# Design review: a nanobody against ZapA

The target was the cell division protein ZapA from Cyclobacteriaceae, in a sequence that may represent only one domain. The site was a helical surface, with a glutamate-rich stretch beside a lysine-rich one and several leucines and a tyrosine among the charges.

Target sequence: MDVFEILAELERREEQIEIKLKKILEANLNPFPGERIQKAKLLLKLIYEFKKHIQADEFIQAGMKLRDLEIEGLMILVEKSPSLK

Starting nanobody (VHH): EVQLLESGGGEVQPGGSLRLSCAASGFTFSSSEMSWYRQAPGKQREWVSVINAFGVTLYAESVKGRFTISRDNAKNTLYLQMSSLRAEDTAVYYCAKKEGKKVLNPGQYWGQGTLVTVKP

Backbone model:
Amino acid sequence: MDVFEILAELERREEQIEIKLKKILEANLNPFPGERIQKAKLLLKLIYEFKKHIQADEFIQAGMKLRDLEIEGLMILVEKSPSLK
Amino acid sequence: EVQLLESGGGEVQPGGSLRLSCAASGFTFSSSEMSWYRQAPGKQREWVSVINAFGVTLYAESVKGRFTISRDNAKNTLYLQMSSLRAEDTAVYYCAKKEGKKVLNPGQYWGQGTLVTVKP
Repeated sequence: MDVFEILAELERREEQIEIKLKKILEANLNPFPGERIQKAKLLLKLIYEFKKHIQADEFIQAGMKLRDLEIEGLMILVEKSPSLK
Repeated sequence: EVQLLESGGGEVQPGGSLRLSCAASGFTFSSSEMSWYRQAPGKQREWVSVINAFGVTLYAESVKGRFTISRDNAKNTLYLQMSSLRAEDTAVYYCAKKEGKKVLNPGQYWGQGTLVTVKP
């Protein structure tokens, strides 16, 4: 997966996270889902950091943000032949 | 029509503080990603900070710990609280609104800027 494909996928995932976060906030849940909200905000922050590192040509640091995202549960799958799954 | 008007710039001593404001109109401010940029004399415009609709913030490394971005959606106003100011912070500061949700290199709407001068 090249850098542009990774960026496109992360921006797709960013939009999904924002939609879900908006729904959670609008649902006015009880008890308040603070951990889910903070996790969503952390993921958005990591995506922003990745994008800023790419813009600055800091590719090692951008790669570390992808690993941070993976640790937090947001996986960008490396393209493999579907027959291997 | 998107309009952005920065204010609060001025002259300050090193170690001082200033609060910049950006009055926004012509769009739904509460759902918009907003940023601060700055341009020092003879340099390219550089990103300073961003805040999204959900309060997620990010800062350039050079200002982290000294600057705080915030927003007041009831007043359609973006803020930048600057503290521990240094001579290298001297620049024209710009408020910016992202134009749409593009994958790469989205366009931006800019204000006219407000000058911050930190005396040497």

All structures and changes in binding were computed predictions, with nothing measured experimentally. Residues are numbered sequentially along each chain, not by an antibody scheme.

In the starting model, the binder's CDR2 residues Phe54, Val56 and Leu58 lay across the helices, and framework Trp47 rested on target Lys52. CDR3 reached target Phe4, Leu7, Glu11 and Glu18. Each design was made from the best one so far, called the reference, and compared with it.

## CDR2 beside the target's tyrosine

Leu58→Asp gave a predicted loss of binding. The leucine had packed against target Lys45, Tyr48 and Glu49, whereas the aspartate design could not be placed with confidence. Removing nonpolar surface and bringing a negative charge toward target Glu49 were both plausible causes.

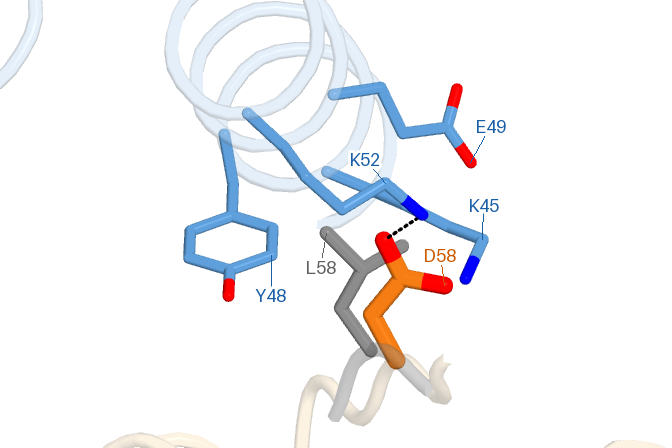
Leu58→Asp beside target Lys45, Tyr48, Glu49 and Lys52, with the old side chain gray, the new one orange and target residues blue. Each close-up shows one of several predicted models, with close polar atoms joined by dashes; the text goes by what most predictions agree on, which may be fewer bonds.

Leu58→Val was predicted to stabilize the complex and became the reference. Valine kept the contacts with target Lys45, Tyr48 and Glu49. Elsewhere, binder Glu33 lost both its hydrogen bond to target Tyr48 and its close approach to the like-charged target Glu14. The shorter nonpolar side chain may have preserved the packing while letting the binder settle with less repulsion.

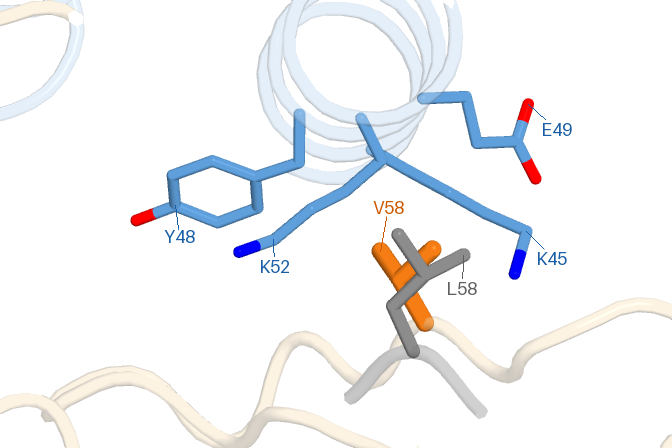
Leu58→Val with target Lys45, Tyr48, Glu49 and Lys52.

## CDR3 and the acidic stretch

Leu104→Gln left predicted binding about the same and was not kept. In the reference, this CDR3 leucine lay against target Leu7 and made a backbone hydrogen bond to target Gln55. Glutamine packed against target Phe4 instead, while binder Val103 gained a backbone hydrogen bond to target Glu11. The exchanged contacts may have roughly balanced.

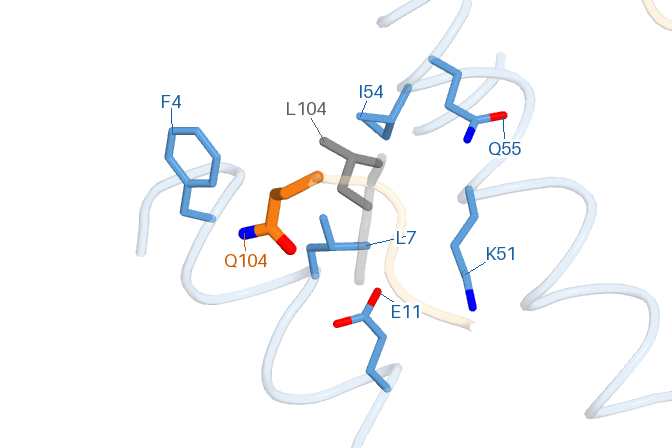
Leu104→Gln among target Phe4, Leu7, Glu11, Lys51, Ile54 and Gln55.

Val103→Arg brought a predicted gain and joined Val58 in the reference. Both the old and new residues only grazed target Glu11, so direct contacts did not explain the result. Longer-range attraction was a reasonable inference, since the edit placed a positive charge near target Glu11, Glu14, Glu15 and Glu18.

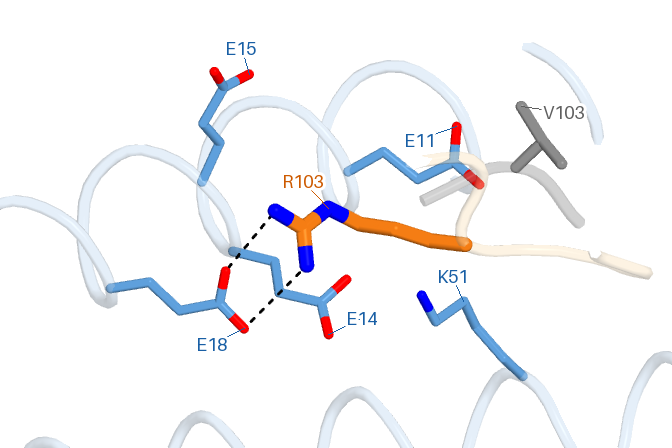
Val103→Arg with target Glu11, Glu14, Glu15, Glu18 and Lys51, the old binder superimposed on the new pose.

Lys101→Arg made no appreciable difference to predicted binding, and lysine stayed. Although Lys101 had formed a salt bridge with target Glu18 in the starting model, it had no consistent partner in the reference. Arginine preserved the charge and only brushed target Glu15.

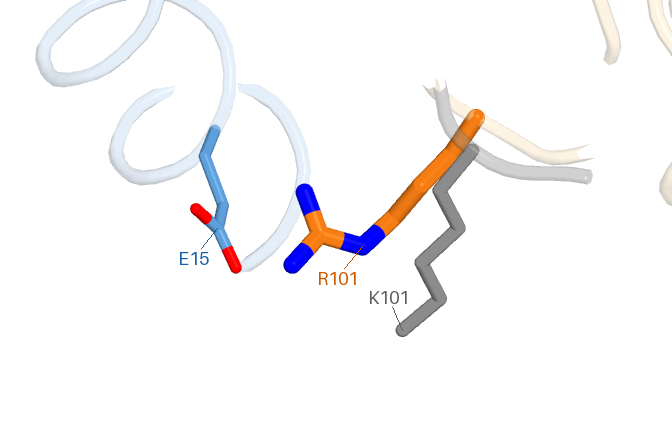
Lys101→Arg near target Glu15.

Lys102→Arg was also predicted to be neutral and was set aside. Neither residue made a lasting contact with ZapA, consistent with one positive side chain replacing another outside the interface.

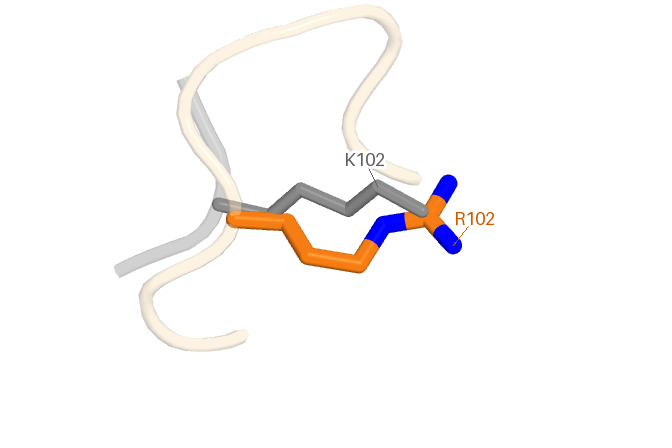
Lys102→Arg, with no target residue near enough to be drawn.

## CDR1 facing the helices

Glu33→Lys was predicted to destabilize the complex. The glutamate had made only light contact with target Tyr48. Lysine packed against that ring and formed a salt bridge with target Glu14, but also came near the positive target Lys51.

The pose shifted as well: binder Asn52 and Val56 replaced Trp47 and Val50 against target Tyr48, and binder Val58 lost its packing on target Lys45. The repulsion or the rearrangement may have cost more than the salt bridge supplied, and the edit was dropped.

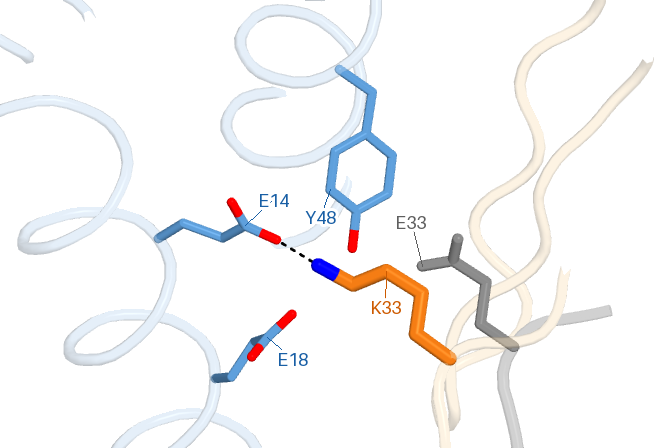
Glu33→Lys with target Glu14, Glu18 and Tyr48.

Ser35→Trp caused a large predicted loss. The serine had just reached target Tyr48, and with tryptophan no reliable pose emerged. The bulky indole probably lacked room beside a tyrosine already covered by binder Trp47, Val50 and Val58.

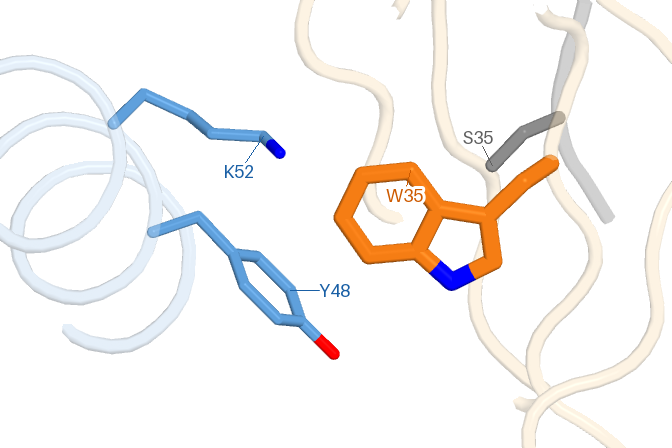
Ser35→Trp beside target Tyr48 and Lys52.

For Glu33→Gln, too, the predicted loss was large. Glutamine retained roughly the shape of glutamate without its charge, yet the binder no longer had a well-defined position on ZapA. The glutamate's marginal contact with target Tyr48 did not account for such sensitivity.

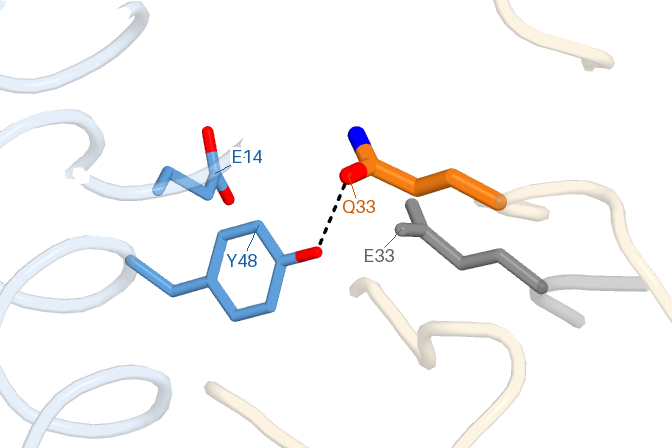
Glu33→Gln with target Glu14 and Tyr48.

## The loops across the acidic stretch and leucine patch

Arg103→Asn produced a predicted loss, so arginine stayed in CDR3. Asparagine skimmed target Glu11 just as arginine had. With no change in contacts to explain it, the result fitted the idea that positive charge helped here from a distance.

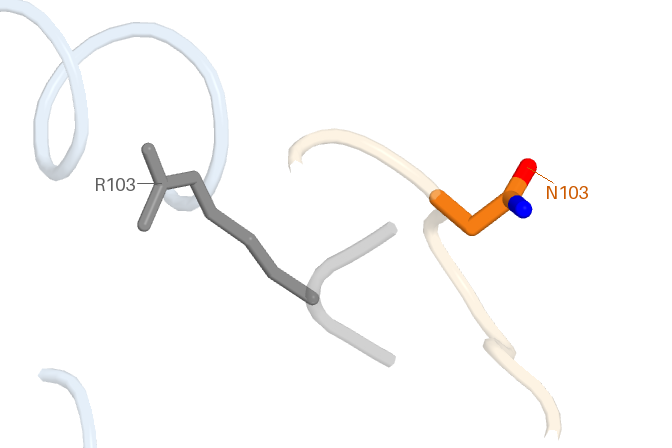
Arg103→Asn, with the old binder overlaid on the new pose and no target residue close enough to show.

Phe54→Val was predicted to destabilize the complex and was discarded. The CDR2 phenylalanine had covered target Glu18, Leu21, Lys22 and Leu25 and made a backbone hydrogen bond to target Lys41. Valine kept only the packing against Leu21 and Lys22, and the backbone hydrogen bond between binder Thr57 and target Lys45 also disappeared. The broad ring apparently both filled the leucine patch and helped seat the loop.

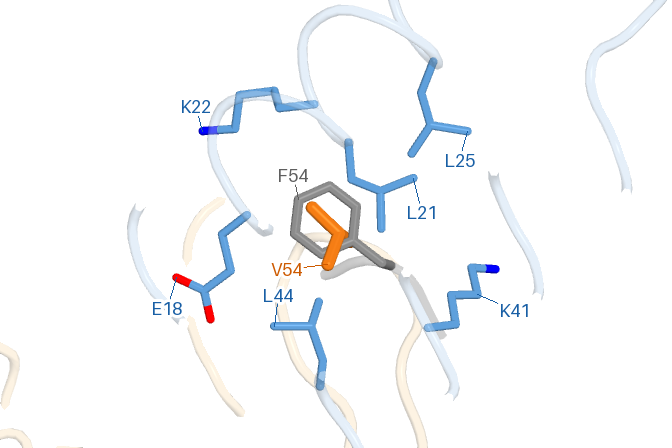
Phe54→Val among target Glu18, Leu21, Lys22, Leu25, Lys41 and Leu44.

A predicted loss followed Arg103→Glu. Contact with target Glu11 remained slight, while target Tyr48 exchanged binder Trp47 and Val50 for Asn52 and Val56, as it had in the Lys33 design. A negative side chain was probably a poor match for the surrounding target glutamates.

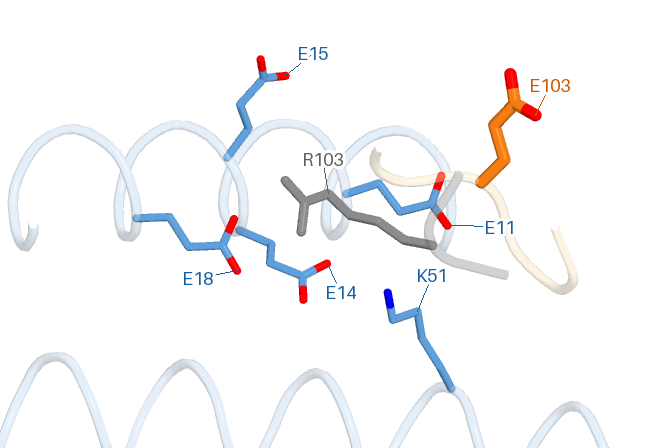
Arg103→Glu with target Glu11, Glu14, Glu15, Glu18 and Lys51.

Glu33→Met, in CDR1, was predicted to destabilize the complex severely. Where glutamate had lightly touched target Tyr48, methionine yielded no trustworthy pose. Positive, neutral polar and nonpolar replacements had thus all fared worse than glutamate, for reasons the contacts left unclear.

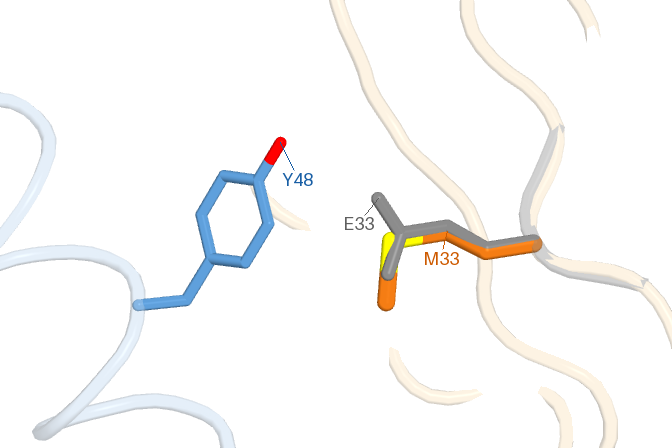
Glu33→Met beside target Tyr48, with the variant superimposed on the earlier design's pose.

Val56→Tyr led to a large predicted loss. This CDR2 valine had sat against target Lys41 and Lys45, whose long carbon chains can offer nonpolar packing despite their charged tips. The tyrosine design could not be positioned reliably, suggesting that the ring was too big for the space.

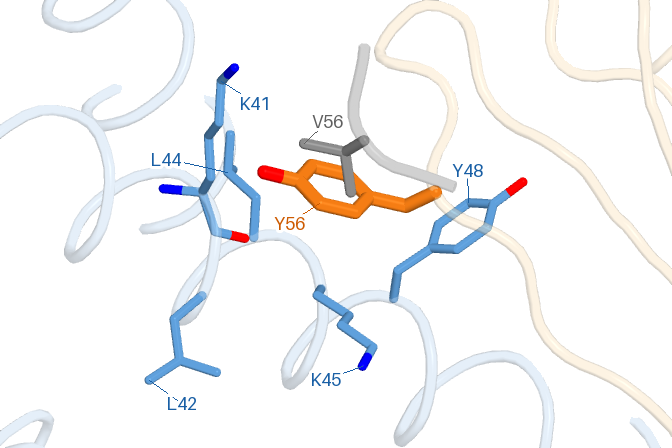
Val56→Tyr among target Lys41, Leu42, Leu44, Lys45 and Tyr48.

Arg103→Ile gave a predicted loss, leaving the reference unchanged. Isoleucine made glancing contact with target Leu7 as well as Glu11, and binder Leu104 lost its packing against target Gln55. Target Tyr48 again passed from binder Trp47 and Val50 to Asn52 and Val56. Arginine had now outperformed valine, asparagine, glutamate and isoleucine, which pointed to its charge, its reach or both.

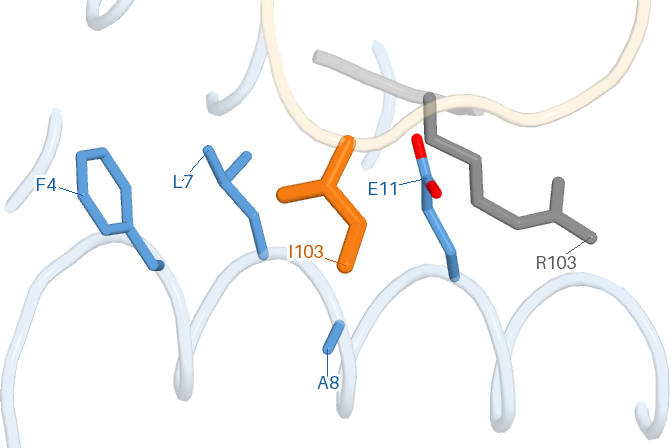
Arg103→Ile with target Phe4, Leu7, Ala8 and Glu11, the old binder laid over the new pose.

Val58→Tyr was predicted to destabilize the complex strongly. Valine had fitted against target Lys45, Tyr48 and Glu49, but tyrosine left the binding pose uncertain. Together with the leucine and aspartate results, this suggested that the CDR2 position suited a side chain both small and nonpolar.

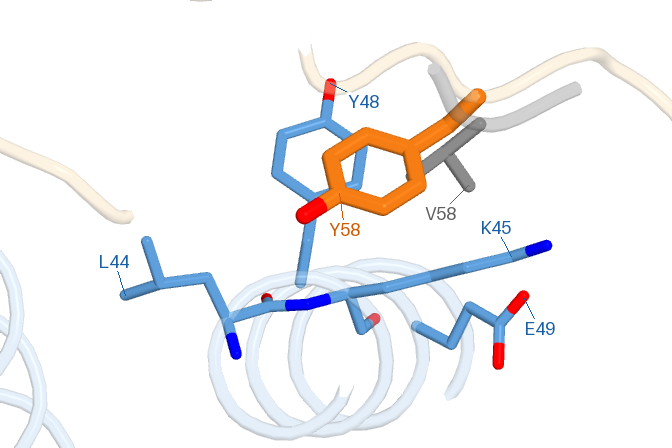
Val58→Tyr with target Leu44, Lys45, Tyr48 and Glu49.

## CDR3 near target Gln55

With Asn105→Asp, predicted binding was essentially unchanged, and the edit was not retained. Asparagine had formed a hydrogen bond to target Gln55, whereas aspartate found no regular partner. That bond appeared to contribute little.

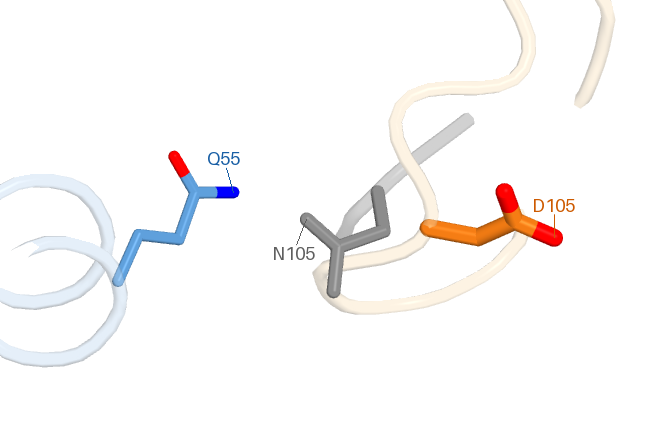
Asn105→Asp near target Gln55.

Leu104→His yielded a predicted gain and became the reference. Leucine had packed against target Leu7, Lys51 and Gln55, while histidine merely brushed target Glu11. Its neighbor in the binder, Arg103, gained packing against target Glu15. The benefit may therefore have been indirect, with the release of the leucine contacts allowing the arginine to lie closer along the acidic helix.

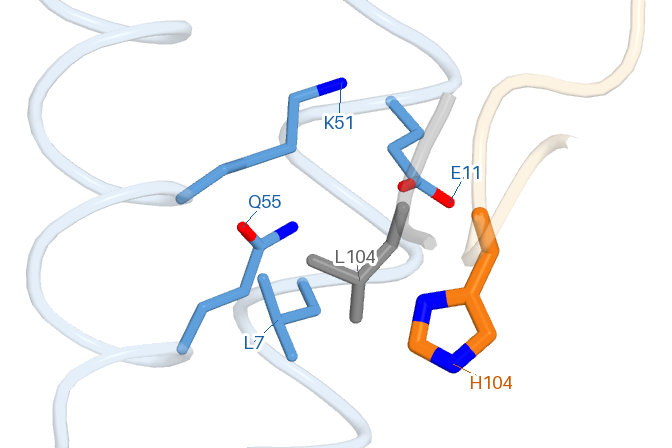
Leu104→His with target Leu7, Glu11, Lys51 and Gln55.

## The interface as a whole

The best design overall carried Leu58→Val/Val103→Arg/Leu104→His. It showed a large predicted gain over the starting nanobody, with moderate confidence in the modelled interface.

Final sequence: EVQLLESGGGEVQPGGSLRLSCAASGFTFSSSEMSWYRQAPGKQREWVSVINAFGVTVYAESVKGRFTISRDNAKNTLYLQMSSLRAEDTAVYYCAKKEGKKRHNPGQYWGQGTLVTVKP

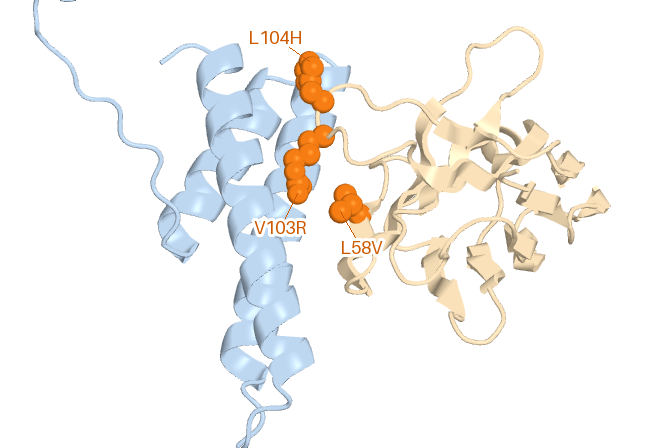
The whole final complex, with the target pale blue, the binder pale orange and the side chains changed by Leu58→Val/Val103→Arg/Leu104→His as orange spheres.

The predictions favored an interface built on CDR2. Binder position 54 was best served by a large nonpolar ring over target Glu18, Leu21, Lys22 and Leu25. Compact valines suited position 56, against target Lys41, Leu44 and Lys45, and position 58, against target Lys45, Tyr48 and Glu49. Backbone hydrogen bonds linked binder Phe54 and Thr57 to target Lys41 and Lys45, while binder Trp47 and Val50 packed against target Tyr48.

In CDR3, they favored a long, positive side chain at 103. In the final model, that arginine packed against target Glu11 and Glu15 and formed salt bridges with target Glu14 and Glu18. Histidine was preferred at 104 despite little contact of its own, and the edits tried at binder positions 101, 102 and 105 made little difference.

The predictions argued against bulky rings at binder positions 35, 56 and 58, negative charge at 58 or 103, and shrinking Phe54 to valine. Poses that moved target Tyr48 off binder Trp47 and Val50 accompanied predicted losses, although that shift was never isolated as the cause. They also favored keeping binder Glu33, which tolerated none of the replacements tried even though it scarcely touched ZapA.